The target is ZapA, a cell division protein from Pseudomonadota. The site combines a largely hydrophobic stretch of its C-terminal helix with strands and a short helical segment near its N-terminus.

Target sequence: MVELPIGKSLYKITCETSEKEKLLYLAAKLNKRVNELSLSLKNADEKTLLVIAALTLEEELEHNDISEQEDEEKLNEQDMYDAVSENMENIADTIEKLIVKIQNY

Starting design, a helical minibinder of 80 residues: SIVEEIVTALAQLAVNMQVMPDPEAMLEKFREVVRKLAKYLSVETLREVVEGFKKTFEGSDSEFIKKAVKVLEDVLKEKN

Predicted structure:
């Protein structure tokens, strides 16, 4: 089992232990898309953001149906660290906002 | 609830931190975040947060998560 931090949730998914790191990397990439979408679609719930992210990926696959150059699909340790660092910054911002909410109540 | 929002944010932070290459640096950052947050919480609310975090990761084998739990427990003790 692995916990995938996407949007404002942790999604628990059954997996082989050998797949855990790969899934965490893919989740970090997906989370980047979700966070960007949430900034553009401030009223969308997370299910909707995930559907839109999936539709965007399908559209990108359709536009690349002849090309086999998908560098973005390659597992890259540095890209994972960059995506995770961005996630941590966004979570830190969320915590700061929660502190402000606490101070006001 | 605000407790649930805090638990979720801390849990997401810890999950992200566990994949980073310097776990000691990440644990120190986690401690700083928890201490800052604890300044604005009652002892009882912080206790609820610690228990919620532990429940979220019930059965986890992650060494980083175990150490993060200890950080939360340490900060709770300091607040008493």
């Amino acid at each position: 089992m692995v916990e995938l931090p996407i949007g404002k949730s942790l999604y628990k998914i059954t997996c082989e232990t050998s797949e855990k790191e790969k899934l965490l990397y893919l989740a970090a990439k997906l989370n980047k898309r979700v966070n960007e979408l949430s900034l553009s679609l401030k009223n969308a719930d997370e299910k909707t953001l995930l559907v839109i992210a999936a539709l965007t990926l399908e559209e990108e696959l359709e536009h690349n149906d002849i090309s086999e150059q998908e560098d973005e699909e390659k597992l890259n340790e540095q890209d994972m660290y960059d995506a995770v660092s961005e996630n941590m910054e966004n979570i830190a911002d969320t915590i700061e906002k929660l502190i402000v909410k606490i101070q006001n109540y | 609830s605000i407790v649930e929002e805090i638990v979720t944010a801390l849990a997401q932070l810890a999950v992200n931190m566990q994949v980073m290459p310097d776990p000691e640096a990440m644990l120190e950052k986690f401690r700083e975040v928890v201490r800052k947050l604890a300044k604005y919480l009652s002892v009882e609310t912080l206790r609820e947060v610690v228990e919620g975090f532990k429940k979220t990761f019930e059965g986890s084998d992650s060494e980083f998560i175990k150490k993060a739990v200890k950080v939360l427990e340490d900060v709770l003790k300091e607040k008493n």

All structures and binding outcomes here are computed predictions, and none has been measured. Each candidate is made from the best design so far, the incumbent, and every replacement is in the binder.

## Candidate 1: positions 13, 15 and 56

With the starting design as the baseline, tryptophan in place of Leu13, lysine in place of Val15 and glutamine in place of Thr56 together lower predicted affinity. In the first helix, Leu13 originally rests against the target's Met88 and Ile91, and Val15 against its Glu3, Pro5 and Leu10. Thr56, in the third helix, makes a backbone hydrogen bond to target Lys12. The candidate cannot be placed reliably, so crowding by tryptophan or burial of the lysine charge is only a possible explanation.

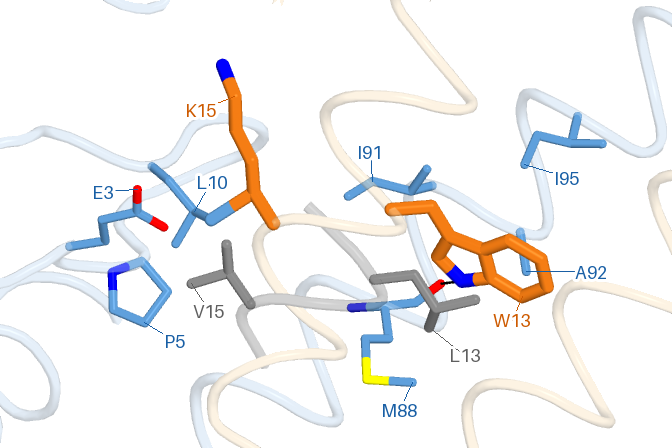
Tryptophan in place of Leu13 and lysine in place of Val15 near target Glu3, Pro5, Met88 and Ile91, with old side chains gray, new ones orange and target residues blue. The close-ups each come from a single predicted structure, whose polar contacts are dashed; only those that persist from model to model count as bonds in the text.

## Candidate 2: positions 15, 16 and 56

Serine in place of Val15, leucine in place of Asn16 and valine in place of Thr56 are tried; predicted binding rises. Ser15 hydrogen bonds to the backbone of target Glu3. Leu16 gives up asparagine's hydrogen bond to target Asn87 but lies against that residue and the target's Pro5, Val84 and Met88. Val56 keeps the backbone bond to target Lys12.

Nearby, binder Val19 gains contact with target Glu21 and binder Met20 with target Met88, while binder Leu13 loses target Ile91. A hydroxyl plausibly suits the exposed strand backbone, and leucine the nonpolar patch, though their contributions cannot be separated. All three replacements are carried forward.

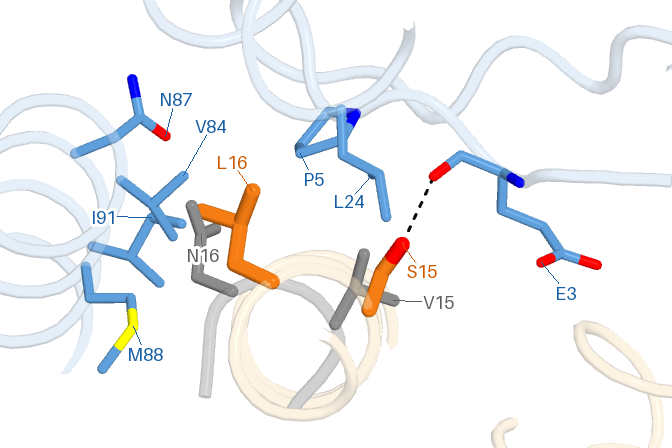
Leucine in place of Asn16 and serine in place of Val15, with target Glu3, Pro5, Val84, Asn87 and Met88.

## Candidate 3: positions 15, 19 and 40

The combination of glutamate in place of Ser15, lysine in place of Val19 and phenylalanine in place of Tyr40 is worth a look, because it severely impairs predicted binding. In the incumbent, Ser15 bonds to target Glu3, Val19 meets target Glu21, Leu24 and Val84, and Tyr40 meets target Ile99 and Gln103. No dependable arrangement emerges for the candidate. An acid beside Glu3, or a charge against Leu24 and Val84, may be unfavorable.

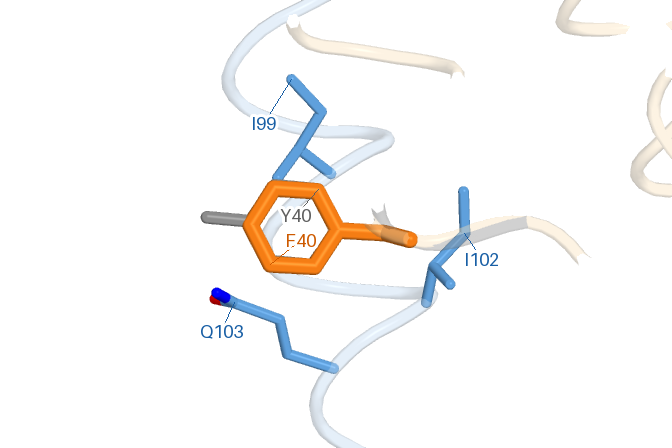
Phenylalanine in place of Tyr40, overlaid on the incumbent's pose, with target Ile99, Ile102 and Gln103.

## Candidate 4: position 26

Consider glutamate in place of Met26, which tends to leave predicted binding alone. Either side chain at this second-helix position only grazes target Met88, probably too lightly for its chemistry to matter. Methionine stays.

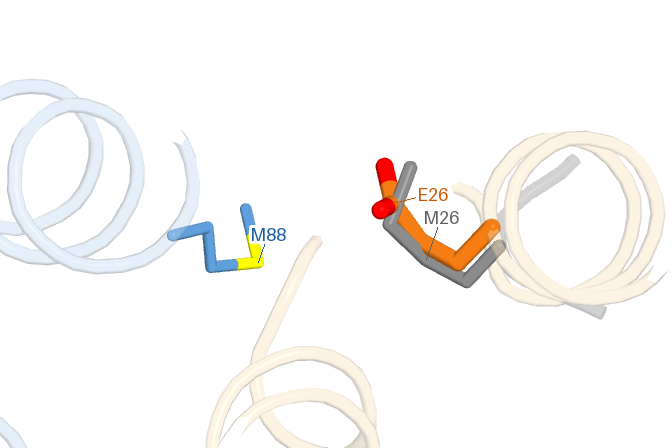
Glutamate in place of Met26, with target Met88.

## Candidate 5: position 36

Against the incumbent, aspartate in place of Lys36 keeps predicted affinity near baseline. From the second helix, lysine forms a salt bridge with target Glu96 and lies along target Ile99. Aspartate loses the bridge and scarcely reaches Ile99. The bridge apparently adds little, as is common where water competes for charged groups. The incumbent is retained.

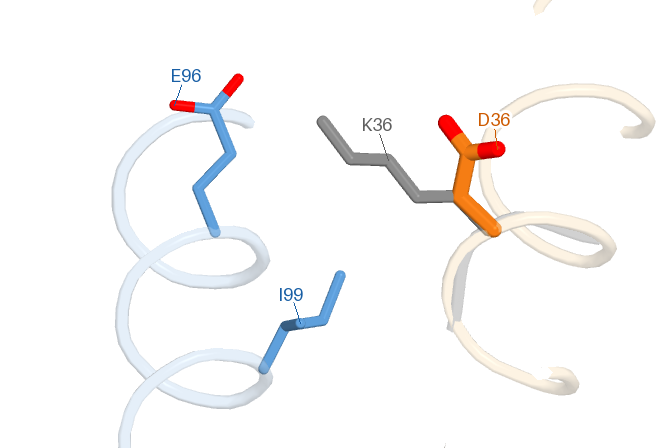
Aspartate in place of Lys36, with target Glu96 and Ile99.

## Candidate 6: position 16

Isoleucine in place of Leu16 is tried; modelled binding drops. Isoleucine keeps leucine's partners and adds target Ile91, and binder Leu37 gains target Ile95. However, binder Val19 loses target Val84, and binder Met20 loses target Met88. Branching nearer the backbone may disturb the fit of these neighbors, so hydrophobicity alone seems insufficient. Leucine stays.

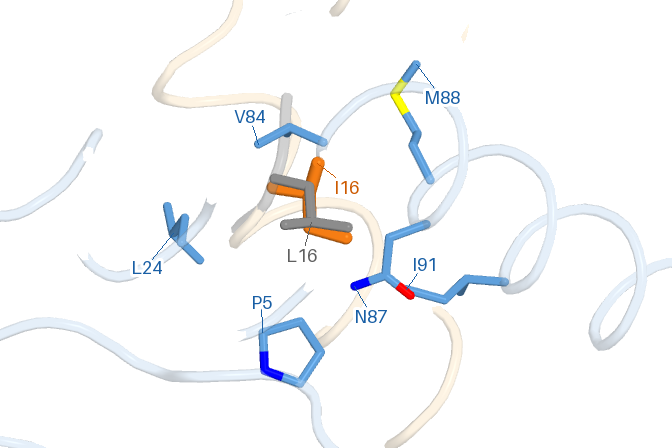
Isoleucine in place of Leu16, with target Pro5, Val84, Asn87, Met88 and Ile91.

## Candidate 7: position 39

Glutamine in place of Lys39 merits a look, because it hardly moves predicted binding. Neither side chain makes a lasting target contact from this second-helix position, which probably explains the indifference to charge. The replacement is not kept.

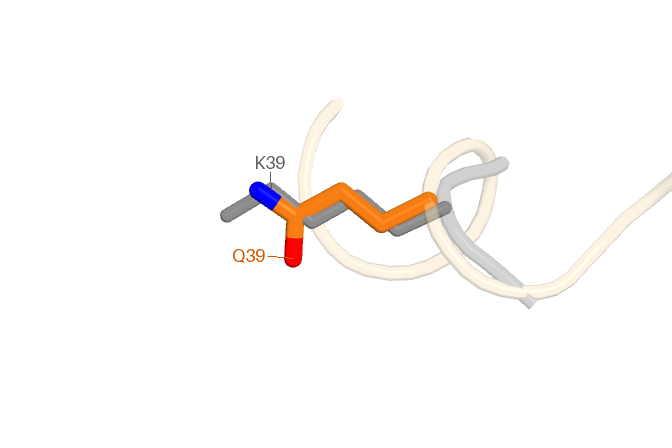
Glutamine in place of Lys39, with no target residue close enough to draw.

## Candidate 8: position 12

Consider glutamate in place of Gln12, which is predicted to worsen binding greatly. Both residues fit against the target's Pro5, Leu10 and Ile91, but only glutamine hydrogen bonds to the backbone of its Gly7 and Ser9. An amide can donate hydrogen bonds to backbone carbonyls, whereas a carboxylate of nearly the same shape cannot. The likely cost is lost bonds plus a partly buried charge, which a new contact between binder Leu37 and target Ile95 does not repay.

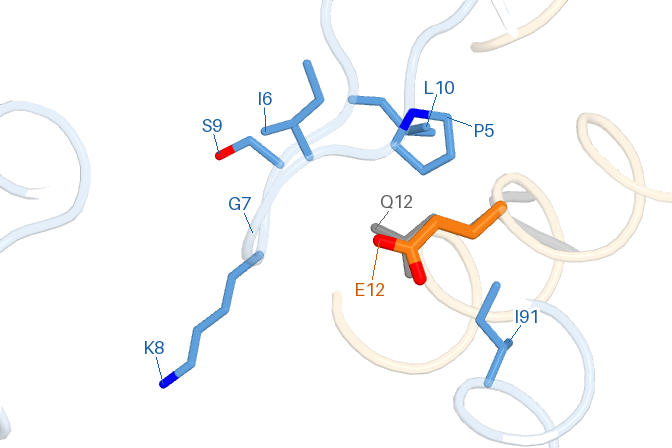
Glutamate in place of Gln12, with target Pro5, Gly7, Ser9, Leu10 and Ile91.

## Candidate 9: position 60

Relative to the incumbent, aspartate in place of Ser60 greatly raises predicted affinity. Serine, in the loop after the third helix, has no consistent target partner. Aspartate forms a salt bridge with target Lys20 and touches target Glu3, while binder Glu58 gains a backbone hydrogen bond to target Lys12. These links appear to secure the loop and outweigh the repulsion from Glu3. Asp60 joins the incumbent.

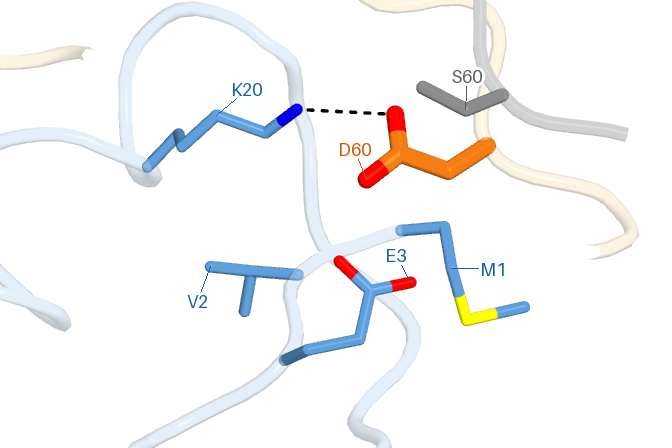
Aspartate in place of Ser60, with target Met1, Glu3 and Lys20.

## Candidate 10: positions 33, 35 and 39

Threonine in place of Val33, glutamate in place of Arg35 and glutamine in place of Lys39 are tried; predicted binding holds steady. Threonine resembles valine in shape and preserves its contact with target Ile95. The other two second-helix positions have no persistent partner before or after, so the interface seems little altered. None is adopted.

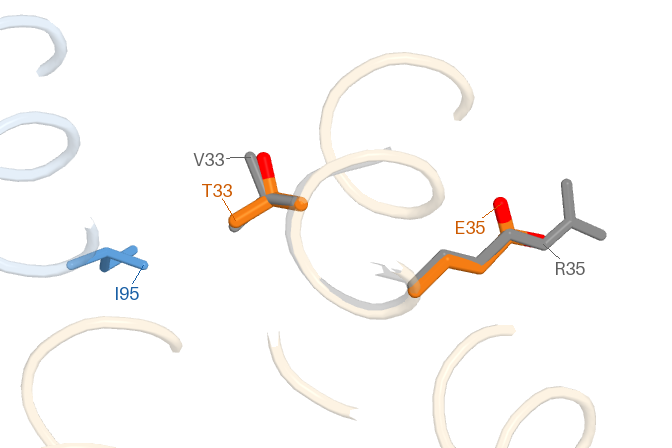
Threonine in place of Val33 and glutamate in place of Arg35, with target Ile95.

## Candidate 11: positions 37, 60 and 62

The set of valine in place of Leu37, phenylalanine in place of Asp60 and arginine in place of Ser62 deserves attention, because it sharply impairs modelled binding. The shorter Val37 keeps target Ile99 but loses Ile95. Phe60 trades the salt bridge with target Lys20 for contact with target Met1. Arg62 pairs with target Glu3 but brings positive charge near Lys20, which serine only brushes.

Binder Ser15 also loses target Pro5, and binder Glu58 its bond to target Lys12. Disruption of the loop is a plausible cause, although the share of each replacement is unknown.

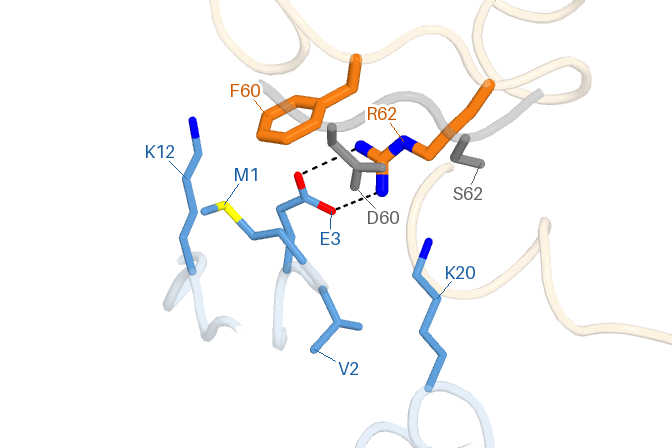
Phenylalanine in place of Asp60 and arginine in place of Ser62, with target Met1, Glu3, Lys12 and Lys20.

## Candidate 12: position 36 again

Consider aspartate in place of Lys36, now alongside Asp60, which leaves expected binding about the same. Once more the bridge to target Glu96 disappears and contact with target Ile99 fades, supporting the inference that both are dispensable at this position. Lysine remains.

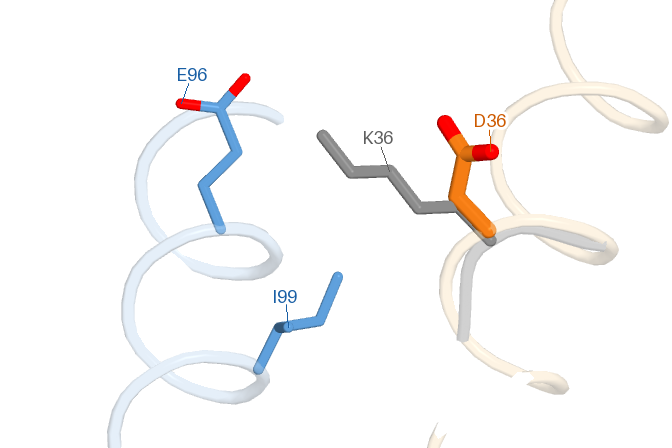
Aspartate in place of Lys36, beside target Glu96 and Ile99.

## Candidate 13: positions 13, 36 and 41

With the incumbent as the baseline, valine in place of Leu13, arginine in place of Lys36 and glutamine in place of Leu41 greatly lower predicted affinity. Val13 still meets target Met88, and Arg36 retains target Glu96 and Ile99. Gln41, in a loop, settles against target Ile102, which leucine only skims, and binder Tyr40 now reaches it too. These contacts do not explain the loss. Removing two leucines might weaken the binder's own packing.

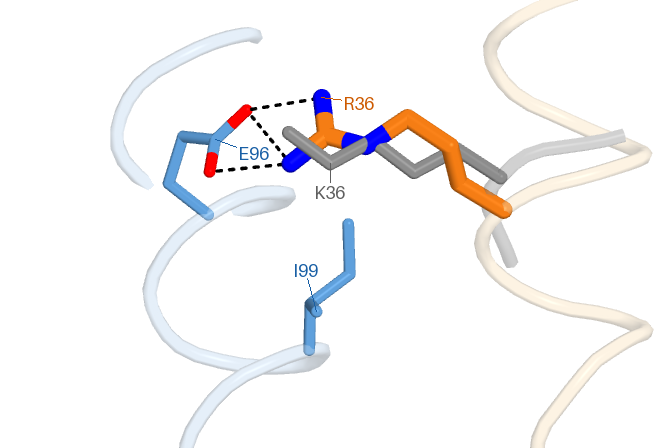
Arginine in place of Lys36, with target Glu96 and Ile99.

## Candidate 14: position 40

Phenylalanine in place of Tyr40 is tried alone; computed binding holds about level. The ring still lies against target Ile99 and Gln103, and the lost hydrogen bond to Gln103 seems unimportant. This suggests that the loss in candidate 3 arises at position 15, position 19 or both. Tyrosine is retained.

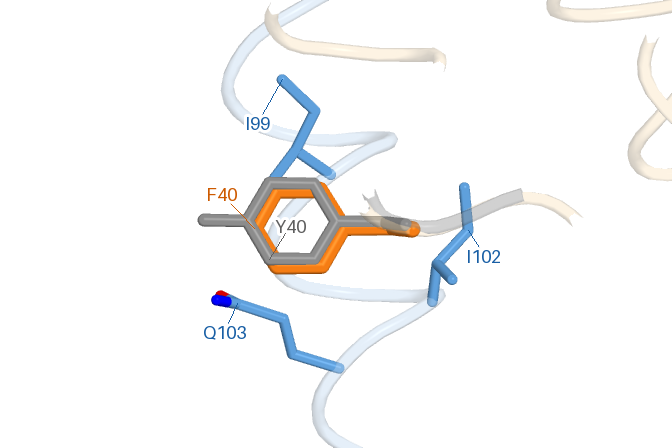
Phenylalanine in place of Tyr40, with target Ile99, Ile102 and Gln103.

## Candidate 15: position 32

Glutamine in place of Glu32 is worth examining, because it scarcely shifts predicted binding. Neither acid nor amide engages the target steadily from this part of the second helix. In contrast to position 12, the distinction seems immaterial, and the incumbent stands.

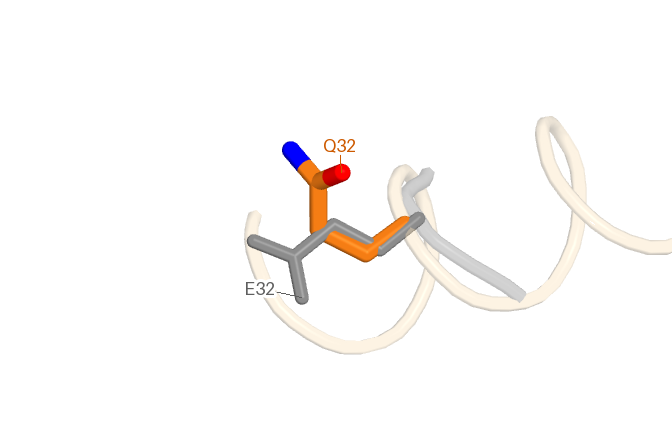
Glutamine in place of Glu32, with no target residue near enough to show.

## Candidate 16: positions 8, 18 and 36

Consider asparagine in place of Thr8, methionine in place of Gln18 and alanine in place of Lys36, which together are predicted to worsen binding greatly. In the first helix, Thr8 lightly touches target Lys8 and Leu10, whereas asparagine hydrogen bonds to that lysine's backbone. Met18 loses glutamine's faint contacts with target Lys20 and Leu24. Ala36 gives up the bridge to target Glu96 and most contact with Ile99, and binder Glu58 loses its bond to target Lys12. Since position 36 tolerates similar losses with aspartate, the other replacements are likelier causes, though neither is isolated.

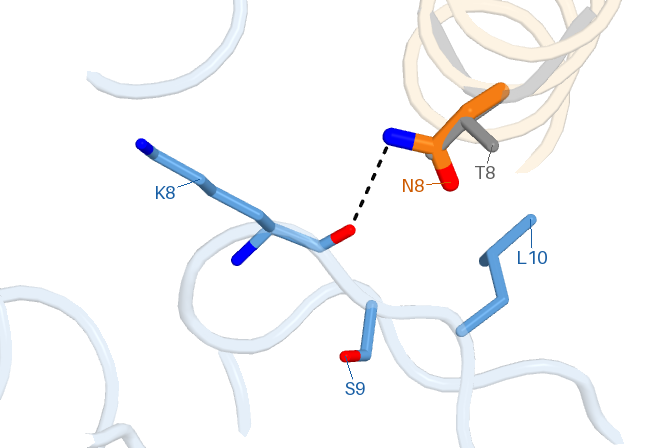
Asparagine in place of Thr8, with target Lys8, Ser9 and Leu10.

## Candidate 17: position 8

Compared with the incumbent, glutamine in place of Thr8 lowers predicted affinity. It keeps glancing contacts with target Lys8 and Leu10 and adds one with Ser9, which does not account for the decline. A compact side chain may simply fit better beside this turn of the target.

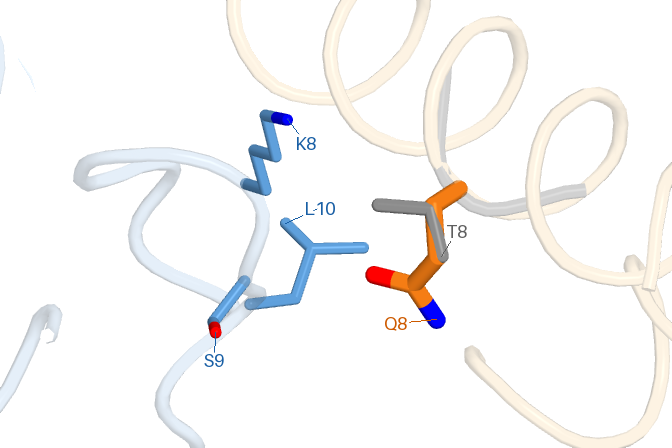
Glutamine in place of Thr8, with target Lys8, Ser9 and Leu10.

## Candidate 18: positions 10, 40 and 56

Phenylalanine in place of Leu10, isoleucine in place of Tyr40 and tyrosine in place of Val56 are tried; predicted binding falls. Phe10 presses against target Ile95, which leucine hardly reaches. Ile40 keeps target Ile99 and Gln103 and adds Ile102, but loses the hydrogen bond. Tyr56 keeps the backbone bond to target Lys12 and adds contact with target Leu10. The contacts offer no clear cause, although the two new rings may strain the fit.

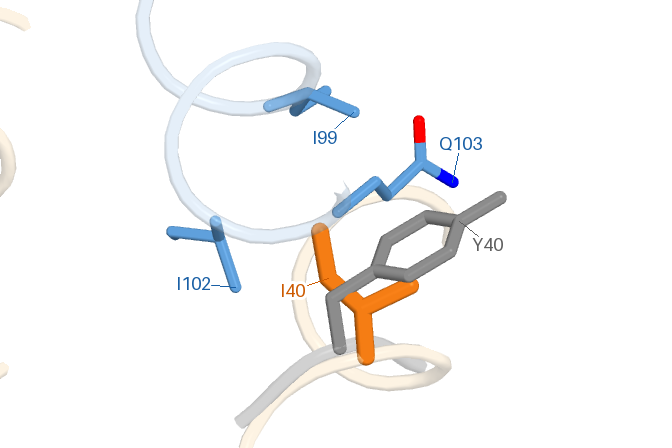
Isoleucine in place of Tyr40, with target Ile99, Ile102 and Gln103.

## The resulting design

Candidate 9 is the best overall, carrying Ser15, Leu16, Val56 and Asp60. Its interface is modelled with confidence, and it is predicted to bind far better than the starting design.

Final sequence: SIVEEIVTALAQLASLMQVMPDPEAMLEKFREVVRKLAKYLSVETLREVVEGFKKVFEGDDSEFIKKAVKVLEDVLKEKN

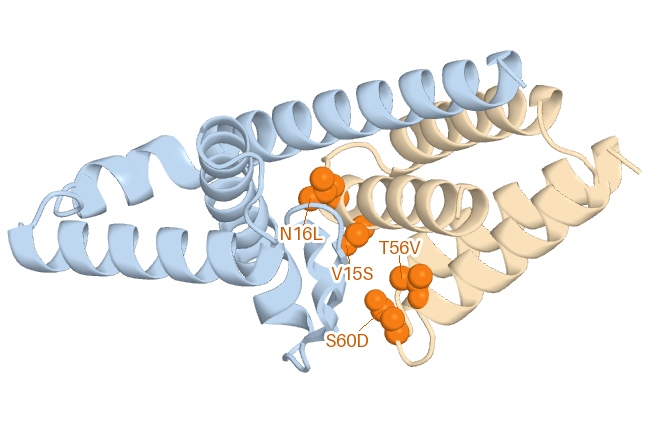
The final complex, with the target pale blue, the binder pale orange and side chains that differ from the start as orange spheres.

The predictions favor a nonpolar face along the target helix from Tyr81 to Ile102. The binder supplies it through Ile2, Ala9, Leu13, Leu16, Met17, Val19, Met20, Pro21, Val33, Leu37 and a ring at position 40, though several of these are never varied. Leucine is preferred to isoleucine at position 16.

Toward the target's N-terminal region, they favor well-placed polar groups. The clearest cases are the amide of binder Gln12 at the backbone of target Gly7 and Ser9, and the acid of binder Asp60 beside target Lys20. Binder Ser15 and the backbone at positions 56 and 58 add further hydrogen bonds.

Binder positions 26, 32, 35 and 39 appear tolerant, and the salt bridge from position 36 optional. The predictions argue against glutamate at position 12 and glutamine at position 8. Less certainly, because the evidence comes from combined replacements, they also disfavor charges at positions 15 and 19, departures from leucine at position 13, and added aromatic bulk at positions 10, 56 and 60.